Side-chain replacements in a minibinder against a DUF1877 domain-containing protein

The binder covered a surface of the target, a DUF1877 domain-containing protein from Streptomycetaceae, that was formed largely by loops and the N-terminus. This surface combined aromatic side chains with exposed backbone and several glutamates. All effects on binding described here came from a structure prediction model, as did the structures themselves, and none was tested in a laboratory.

Target sequence: MAVTQQLARIPAEYLASCRQAAGTSPVGDPRWDPPAADVLDLDWAPFLIERVCELGGLDDVHRNALRLALEGDTAIDLAFLHTHPHDIAPFGPKPTALSAAQVAQVAEVVERIDFPALLATLPEDESEAASLIGEGAEGIVGGVRRYVREHFDALRAFYRAASQRQFLVVLWWD

Starting design, a helical minibinder of 71 residues: MSEEEIEAAKKVIRKDLEEMFEAGATVRELHATFQEYVARLPLTDEQEHDLSLWWVYVLPVMETEKRKRQQ

The two are predicted to dock like this:
Amino acid sequence: MAVTQQLARIPAEYLASCRQAAGTSPVGDPRWDPPAADVLDLDWAPFLIERVCELGGLDDVHRNALRLALEGDTAIDLAFLHTHPHDIAPFGPKPTALSAAQVAQVAEVVERIDFPALLATLPEDESEAASLIGEGAEGIVGGVRRYVREHFDALRAFYRAASQRQFLVVLWWD
Amino acid sequence: MSEEEIEAAKKVIRKDLEEMFEAGATVRELHATFQEYVARLPLTDEQEHDLSLWWVYVLPVMETEKRKRQQ
């Protein structure tokens, strides 16, 4: 059983329509169903990605942008997505979001992170690397390096497309 | 709360959740227990958010440890 991180890139109009749907529904149903092509499942990779960046010595500017990309912020009110019985994150923290402007800023910084170089700072032995990363990394089938590399690459591509399309991003754990 | 107090609380919570998980508790039951702990702790909003992220991470850690014991 797992609670995994989900990101959706959407136009502001779509989020507004979900807010309106929840407000007019007698049961608060936001009709939240972003297109599958615009949803990224990061599994539980965010904590491992952040840990790899920390171990590799990524500077605070890039680490802060990455944290924003993985956690979002609370400036946009998303309470309508976190209301029983239509809570999109019933067992996770409250959903968060990034505005289109924040998405563009984050995408530019994340694009410039040389993640393979950060991975190269870890010991070559997979067991030793997983031990340094911690956070359940030892249980990853197929190796921790491949797992975090693939999820980071997906994260970067996700934000690049979101930025090009001037979308906002909603983040939740489900 | 101080960083040390939060880390101590995590150890207590983790032990309780791990025992419940081994006894077959559902995610809903584990979450309810976690929320009871959070309600009793004098956390800032930021600390509560960070602890809620930690809670999400405990689940795959417990599953990994259980799988290792079954090998």

From the binder's second helix, Val27, Arg28 and His31 gathered around target Phe91. The third helix supplied the rest of the interface, running from target Pro93, past Trp173, Val3, Phe47 and Trp44, to the stretch from Glu135 to Gly139. Each mutant was made from the working design, meaning the best design up to that point, and compared with it.

1. Applied to the starting design, R28V and V56Q were predicted to disfavor binding strongly. Binder Arg28 had rested against target Phe91, and binder Val56 against target Val3 and Trp173. The mutant could not be placed on the target with confidence. A polar amide may have been a poor match for the nonpolar surroundings of position 56, but the effects of the two replacements could not be separated.

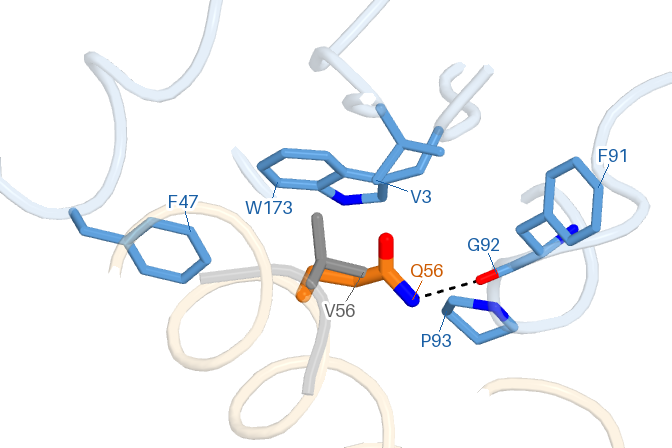
V56Q near target Val3, Phe47 and Trp173, with the old side chain in gray, the new one in orange and target residues in blue. In every panel, a dashed line is a polar contact in that particular model; only those that persist from model to model count as bonds in the text.

2. V56S alone greatly weakened predicted affinity for the target. No reliable binding arrangement emerged once serine replaced the valine that had met target Val3 and Trp173. Serine is smaller than valine and glutamine is longer, but both are polar, which suggested that this position needed a hydrophobic side chain.

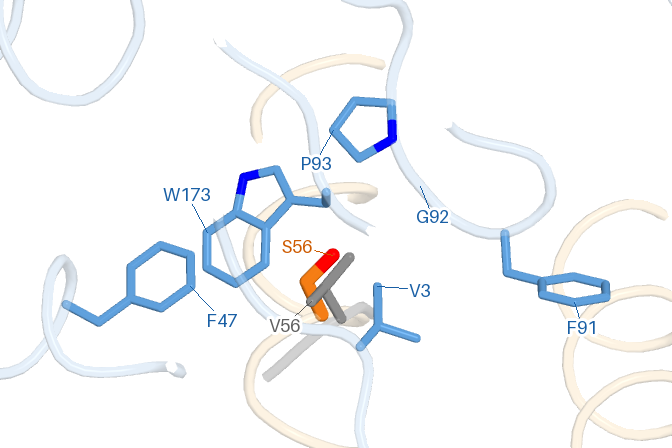
V56S, laid onto the earlier design's pose, beside target Val3, Phe47 and Trp173.

3. The V27Q mutant's modelled binding fell far below that of the working design. Binder Val27 had sat against target Met1 and Phe91, and with glutamine there the binder's position became uncertain. A longer, polar side chain probably made a poor partner for these hydrophobic residues.

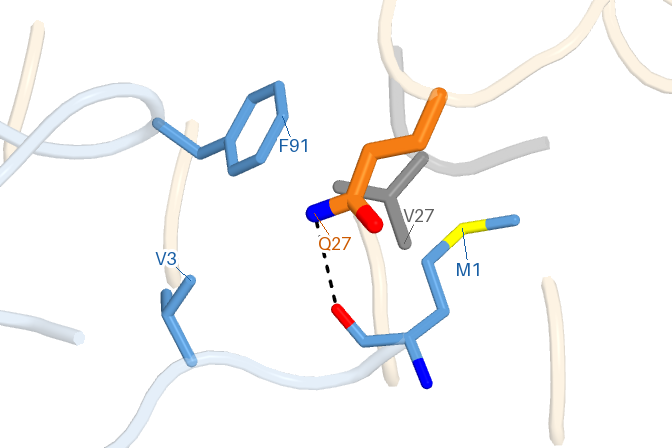
V27Q with target Met1, Val3 and Phe91.

4. Introduced together, V27K and W55I were predicted to disfavor binding. Binder Lys27 still reached target Met1 and Phe91, but Ile55 made no lasting contact and lacked the ring NH with which tryptophan had hydrogen-bonded to the Phe91 backbone. Elsewhere, binder Arg14 gained a salt bridge to target Glu135, and binder Tyr57 a hydrogen bond to that residue's backbone. These gains evidently did not cover the cost, which could have come from either replacement.

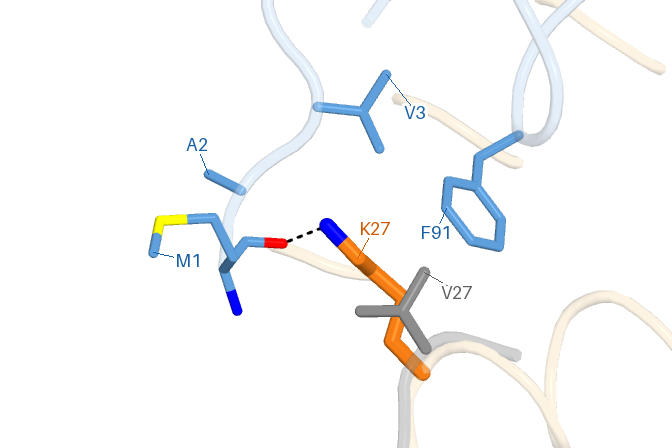
V27K beside target Met1, Ala2, Val3 and Phe91.

5. V27Y lowered the computed affinity. The tyrosine lay against target Met1 and Ala2 and gave up the valine's contact with Phe91. The ring may have been too bulky for the space the valine had occupied.

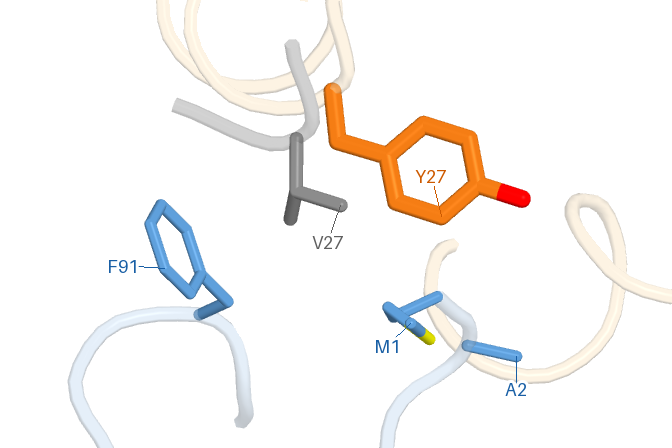
V27Y and target residues Met1, Ala2 and Phe91.

6. In predicted binding, the mutant carrying E63D and T64V far outperformed the working design. Binder Asp63 lost the glutamate's hydrogen bond to the backbone of target Met1, while binder Val64 kept the threonine's contact with target Gly139 and added Gly136. The links from binder Arg14 and Tyr57 to target Glu135, seen in mutant 4, appeared again. Glycines allow a close approach to the backbone, which may have suited a compact nonpolar side chain, although neither replacement was tested alone. Both were carried forward.

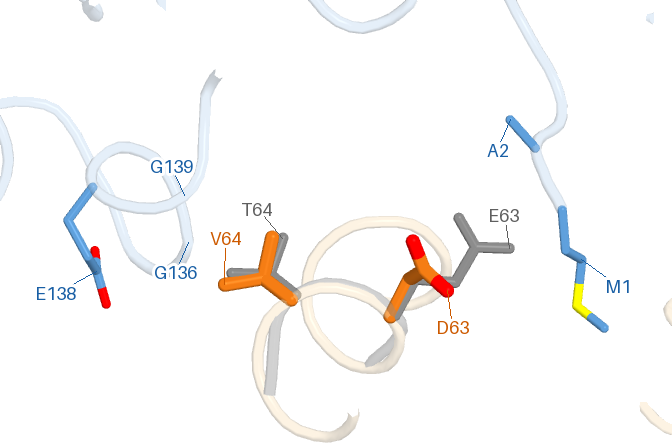
T64V and E63D with target Met1, Gly136, Glu138 and Gly139.

7. Applied to the new working design, H49R was predicted to favor binding. Binder His49 had only grazed target Glu71 and Pro93, whereas arginine lay along Pro93 and hydrogen-bonded to the backbones of target Glu71 and Lys94. Its length and its hydrogen-bond donors probably let it reach carbonyl groups beyond the range of histidine. H49R was kept.

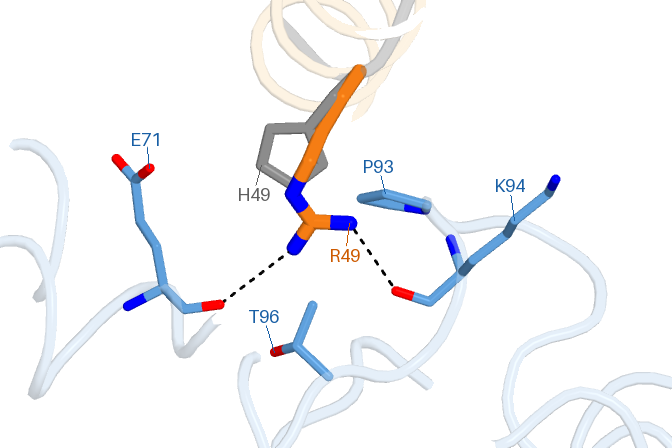
H49R among target Glu71, Pro93, Lys94 and Thr96.

8. P60M left predicted affinity about where it was. Methionine preserved the proline's contact with target Trp44 and extended to target Ala2, and binder Val64 now touched Trp44 as well. The added packing brought no clear benefit, so the working design retained Pro60.

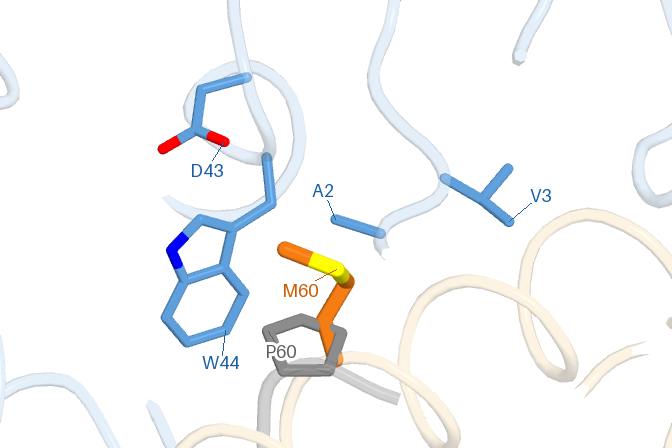
P60M near target Ala2, Val3, Asp43 and Trp44.

9. With L59Y and V64N, modelled binding was far poorer than in the working design. Binder Leu59 had contacted target Val3, but tyrosine met Met1 and Ala2 instead. Binder Asn64 hydrogen-bonded to the backbone of target Gly136 and lost the valine's contact with Gly139. Lost nonpolar packing at either position may have outweighed the new bond.

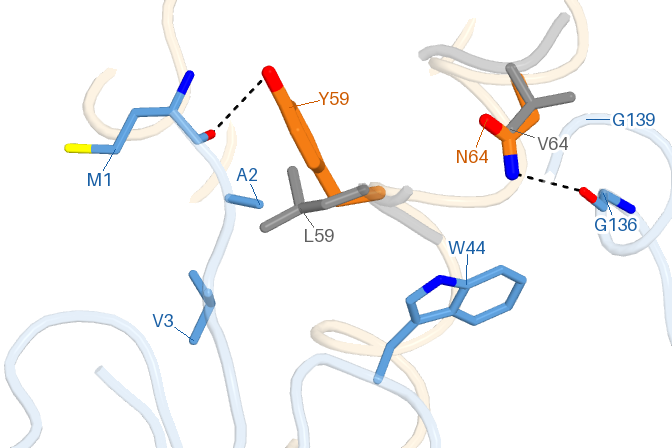
V64N and L59Y with target Met1, Ala2, Val3, Gly136 and Gly139.

10. In the working design, Y57L was computed to disfavor binding. Leucine maintained contact with target Trp44 and Phe47 but had no hydroxyl to bond to the backbone of target Glu135. Tyrosine thus appeared to offer more than hydrophobic bulk, through its hydrogen bond, its flat ring or both.

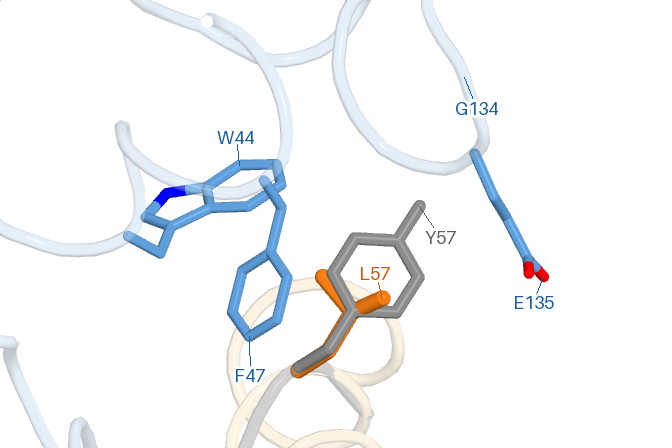
Y57L beside target Trp44, Phe47, Gly134 and Glu135.

11. V27M sharply reduced the expected affinity. Methionine touched target Ala2 and Val3 in addition to the valine's partners, Met1 and Phe91, while binder Tyr57 lost contact with target Trp44. The longer side chain may have shifted the way the binder sat. Because methionine is nonpolar, the result suggested that position 27 depended on valine's compact shape as well as its hydrophobicity.

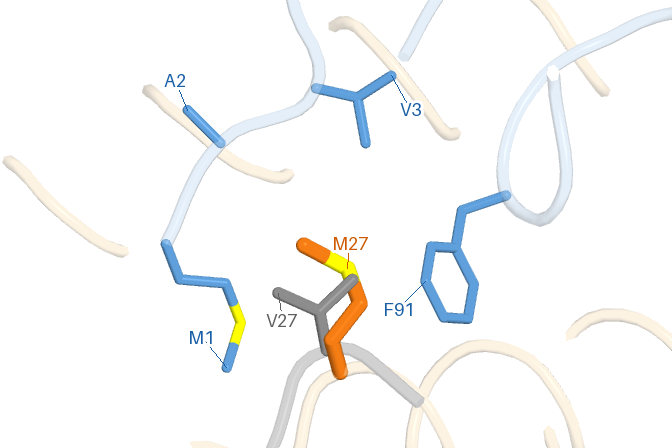
V27M with target Met1, Ala2, Val3 and Phe91.

12. The mutant combining R28L and P60R underperformed the working design by a wide margin in predicted binding. Binder Arg28 had leaned on target Phe91 and binder Pro60 on target Trp44, but the mutant gave no dependable complex from which to read new contacts. Arg28 had also been replaced in mutant 1, again alongside another change, so its own importance remained unresolved.

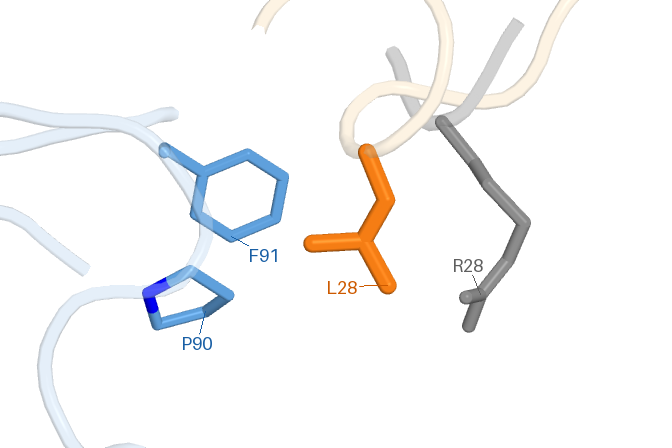
R28L next to target Pro90 and Phe91.

13. Applied together, H31F and W55F were roughly neutral for predicted binding. Binder Phe31 met target Phe91 as the histidine had, while binder Phe55 only brushed it and lost the tryptophan's backbone hydrogen bond. Either that bond was dispensable or a gain at position 31 masked its loss. Neither replacement was adopted.

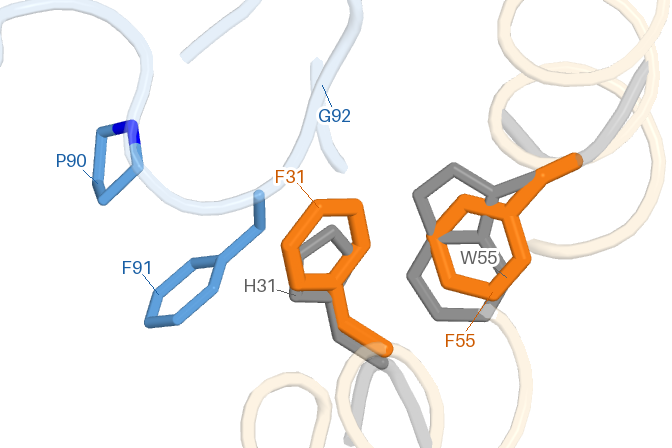
H31F and W55F alongside target Pro90, Phe91 and Gly92.

14. H31D weakened predicted affinity. Aspartate remained in contact with target Phe91, so the contacts alone did not explain the decline. A short, charged side chain is plausibly a poorer neighbor for an aromatic ring than histidine or phenylalanine, each of which has a ring of its own.

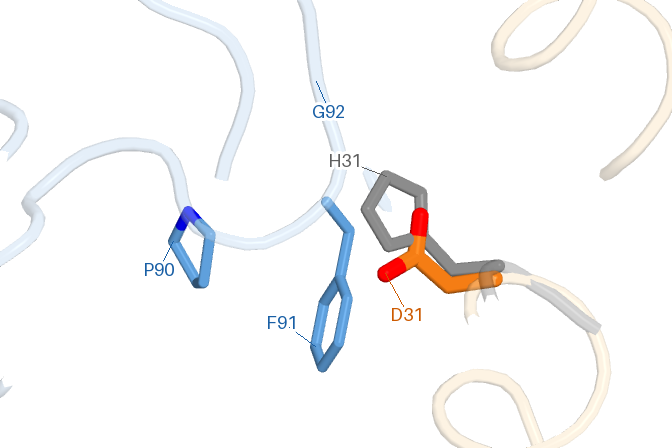
H31D near target Pro90, Phe91 and Gly92.

15. Computed binding of the mutant with L53G and Y57E lagged far behind that of the working design. Binder Leu53 had covered target Pro93 and Trp173, and binder Tyr57 had engaged target Trp44, Phe47 and the Glu135 backbone. No convincing placement was found for the mutant. Glycine removed a side chain and tends to destabilize helices, while glutamate brought negative charge to an aromatic and acidic neighborhood, so either could have been responsible.

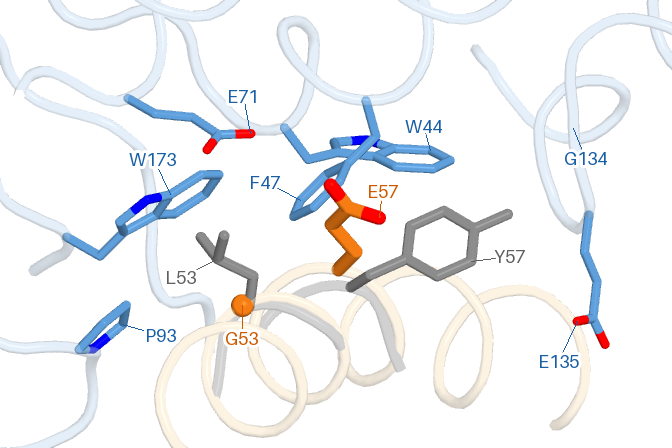
L53G and Y57E, laid onto the earlier design's pose, with target Trp44, Phe47, Pro93, Glu135 and Trp173.

16. Applied to the working design, P60N was predicted to favor binding. Asparagine kept the contact with target Trp44 and added a hydrogen bond to the backbone of target Val3. Binder Val61 and Val64 also came against Trp44. Binder Glu65 was no longer close to the like charge of target Glu135, although binder Lys68 lost its salt bridge to target Glu138. Methionine had also removed this proline from the helix, without clear benefit, so the gain more likely arose from the hydrogen bond or the accompanying adjustments. P60N was carried forward.

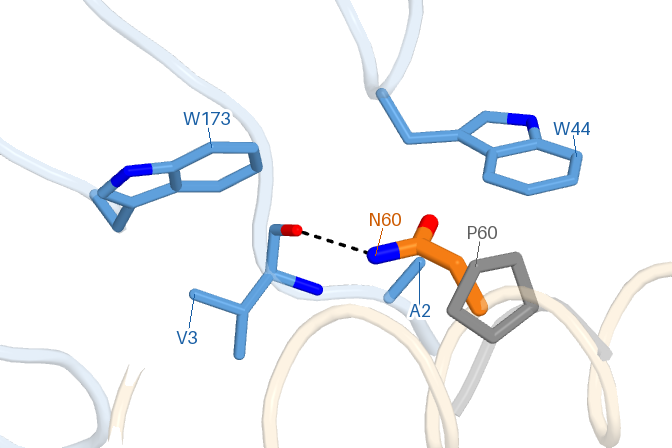
P60N with target Ala2, Val3, Trp44 and Trp173.

17. L53Y left the modelled affinity essentially unchanged. Tyrosine retained the leucine's contacts with target Pro93 and Trp173 and reached target Glu71, and binder Val56 gained contact with Pro93. The position seemed to accommodate a larger ring without profiting from it, and Leu53 was retained.

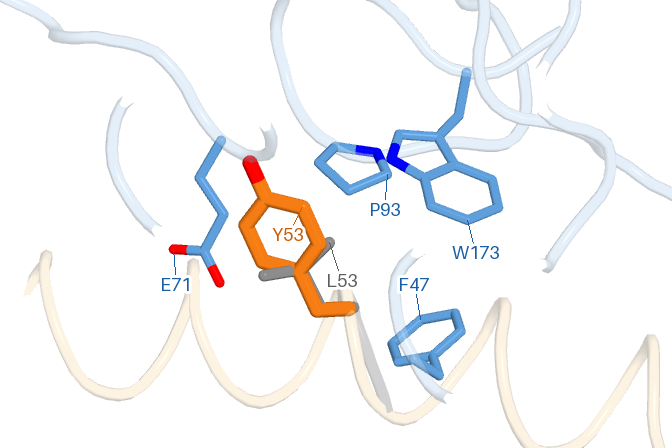
L53Y among target Phe47, Glu71, Pro93 and Trp173.

The best design overall was mutant 16, which carried H49R, P60N, E63D and T64V. Its predicted binding was far better than that of the starting design, and its interface was modelled with confidence. In this complex, binder Asp63 did hydrogen-bond to the backbone of target Met1, whereas binder Arg49 was no longer among the steady contacts, so the explanation offered for H49R remained tentative.

Final design: MSEEEIEAAKKVIRKDLEEMFEAGATVRELHATFQEYVARLPLTDEQERDLSLWWVYVLNVMDVEKRKRQQ

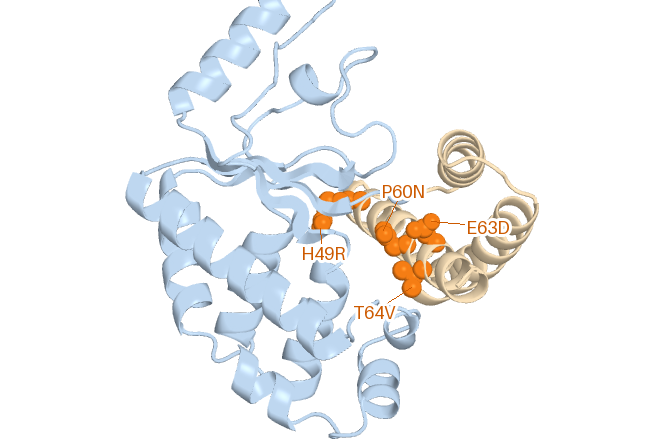
The whole final complex, with the target in pale blue, the binder in pale orange and side chains that differ from the start as orange spheres.

Taken together, the predictions favored a closely fitted hydrophobic center. Binder position 27 was best served by a compact valine against target Met1 and Phe91, and position 56 by a nonpolar valine against target Val3, Phe47 and Trp173. Position 53 accepted leucine or tyrosine over target Pro93 and Trp173, and position 31 appeared to suit a ring beside target Phe91. Binder Val64, against target Trp44, Gly136 and Gly139, belonged to the pair of replacements that gave the largest predicted gain, though like binder Arg28, Trp55 and Leu59 it was never varied alone.

Around this center, the predictions favored side chains able to hydrogen-bond to the target's backbone: binder Tyr57 to target Glu135, binder Asn60 to target Val3 and, less certainly, binder Arg49 to target Glu71 and Lys94. They disfavored larger residues at binder position 27, polar ones at 56, aspartate at 31 and leucine in place of tyrosine at 57. Additional contacts were not enough in themselves, since Met27, Met60 and Tyr53 each touched more of the target without improving predicted binding.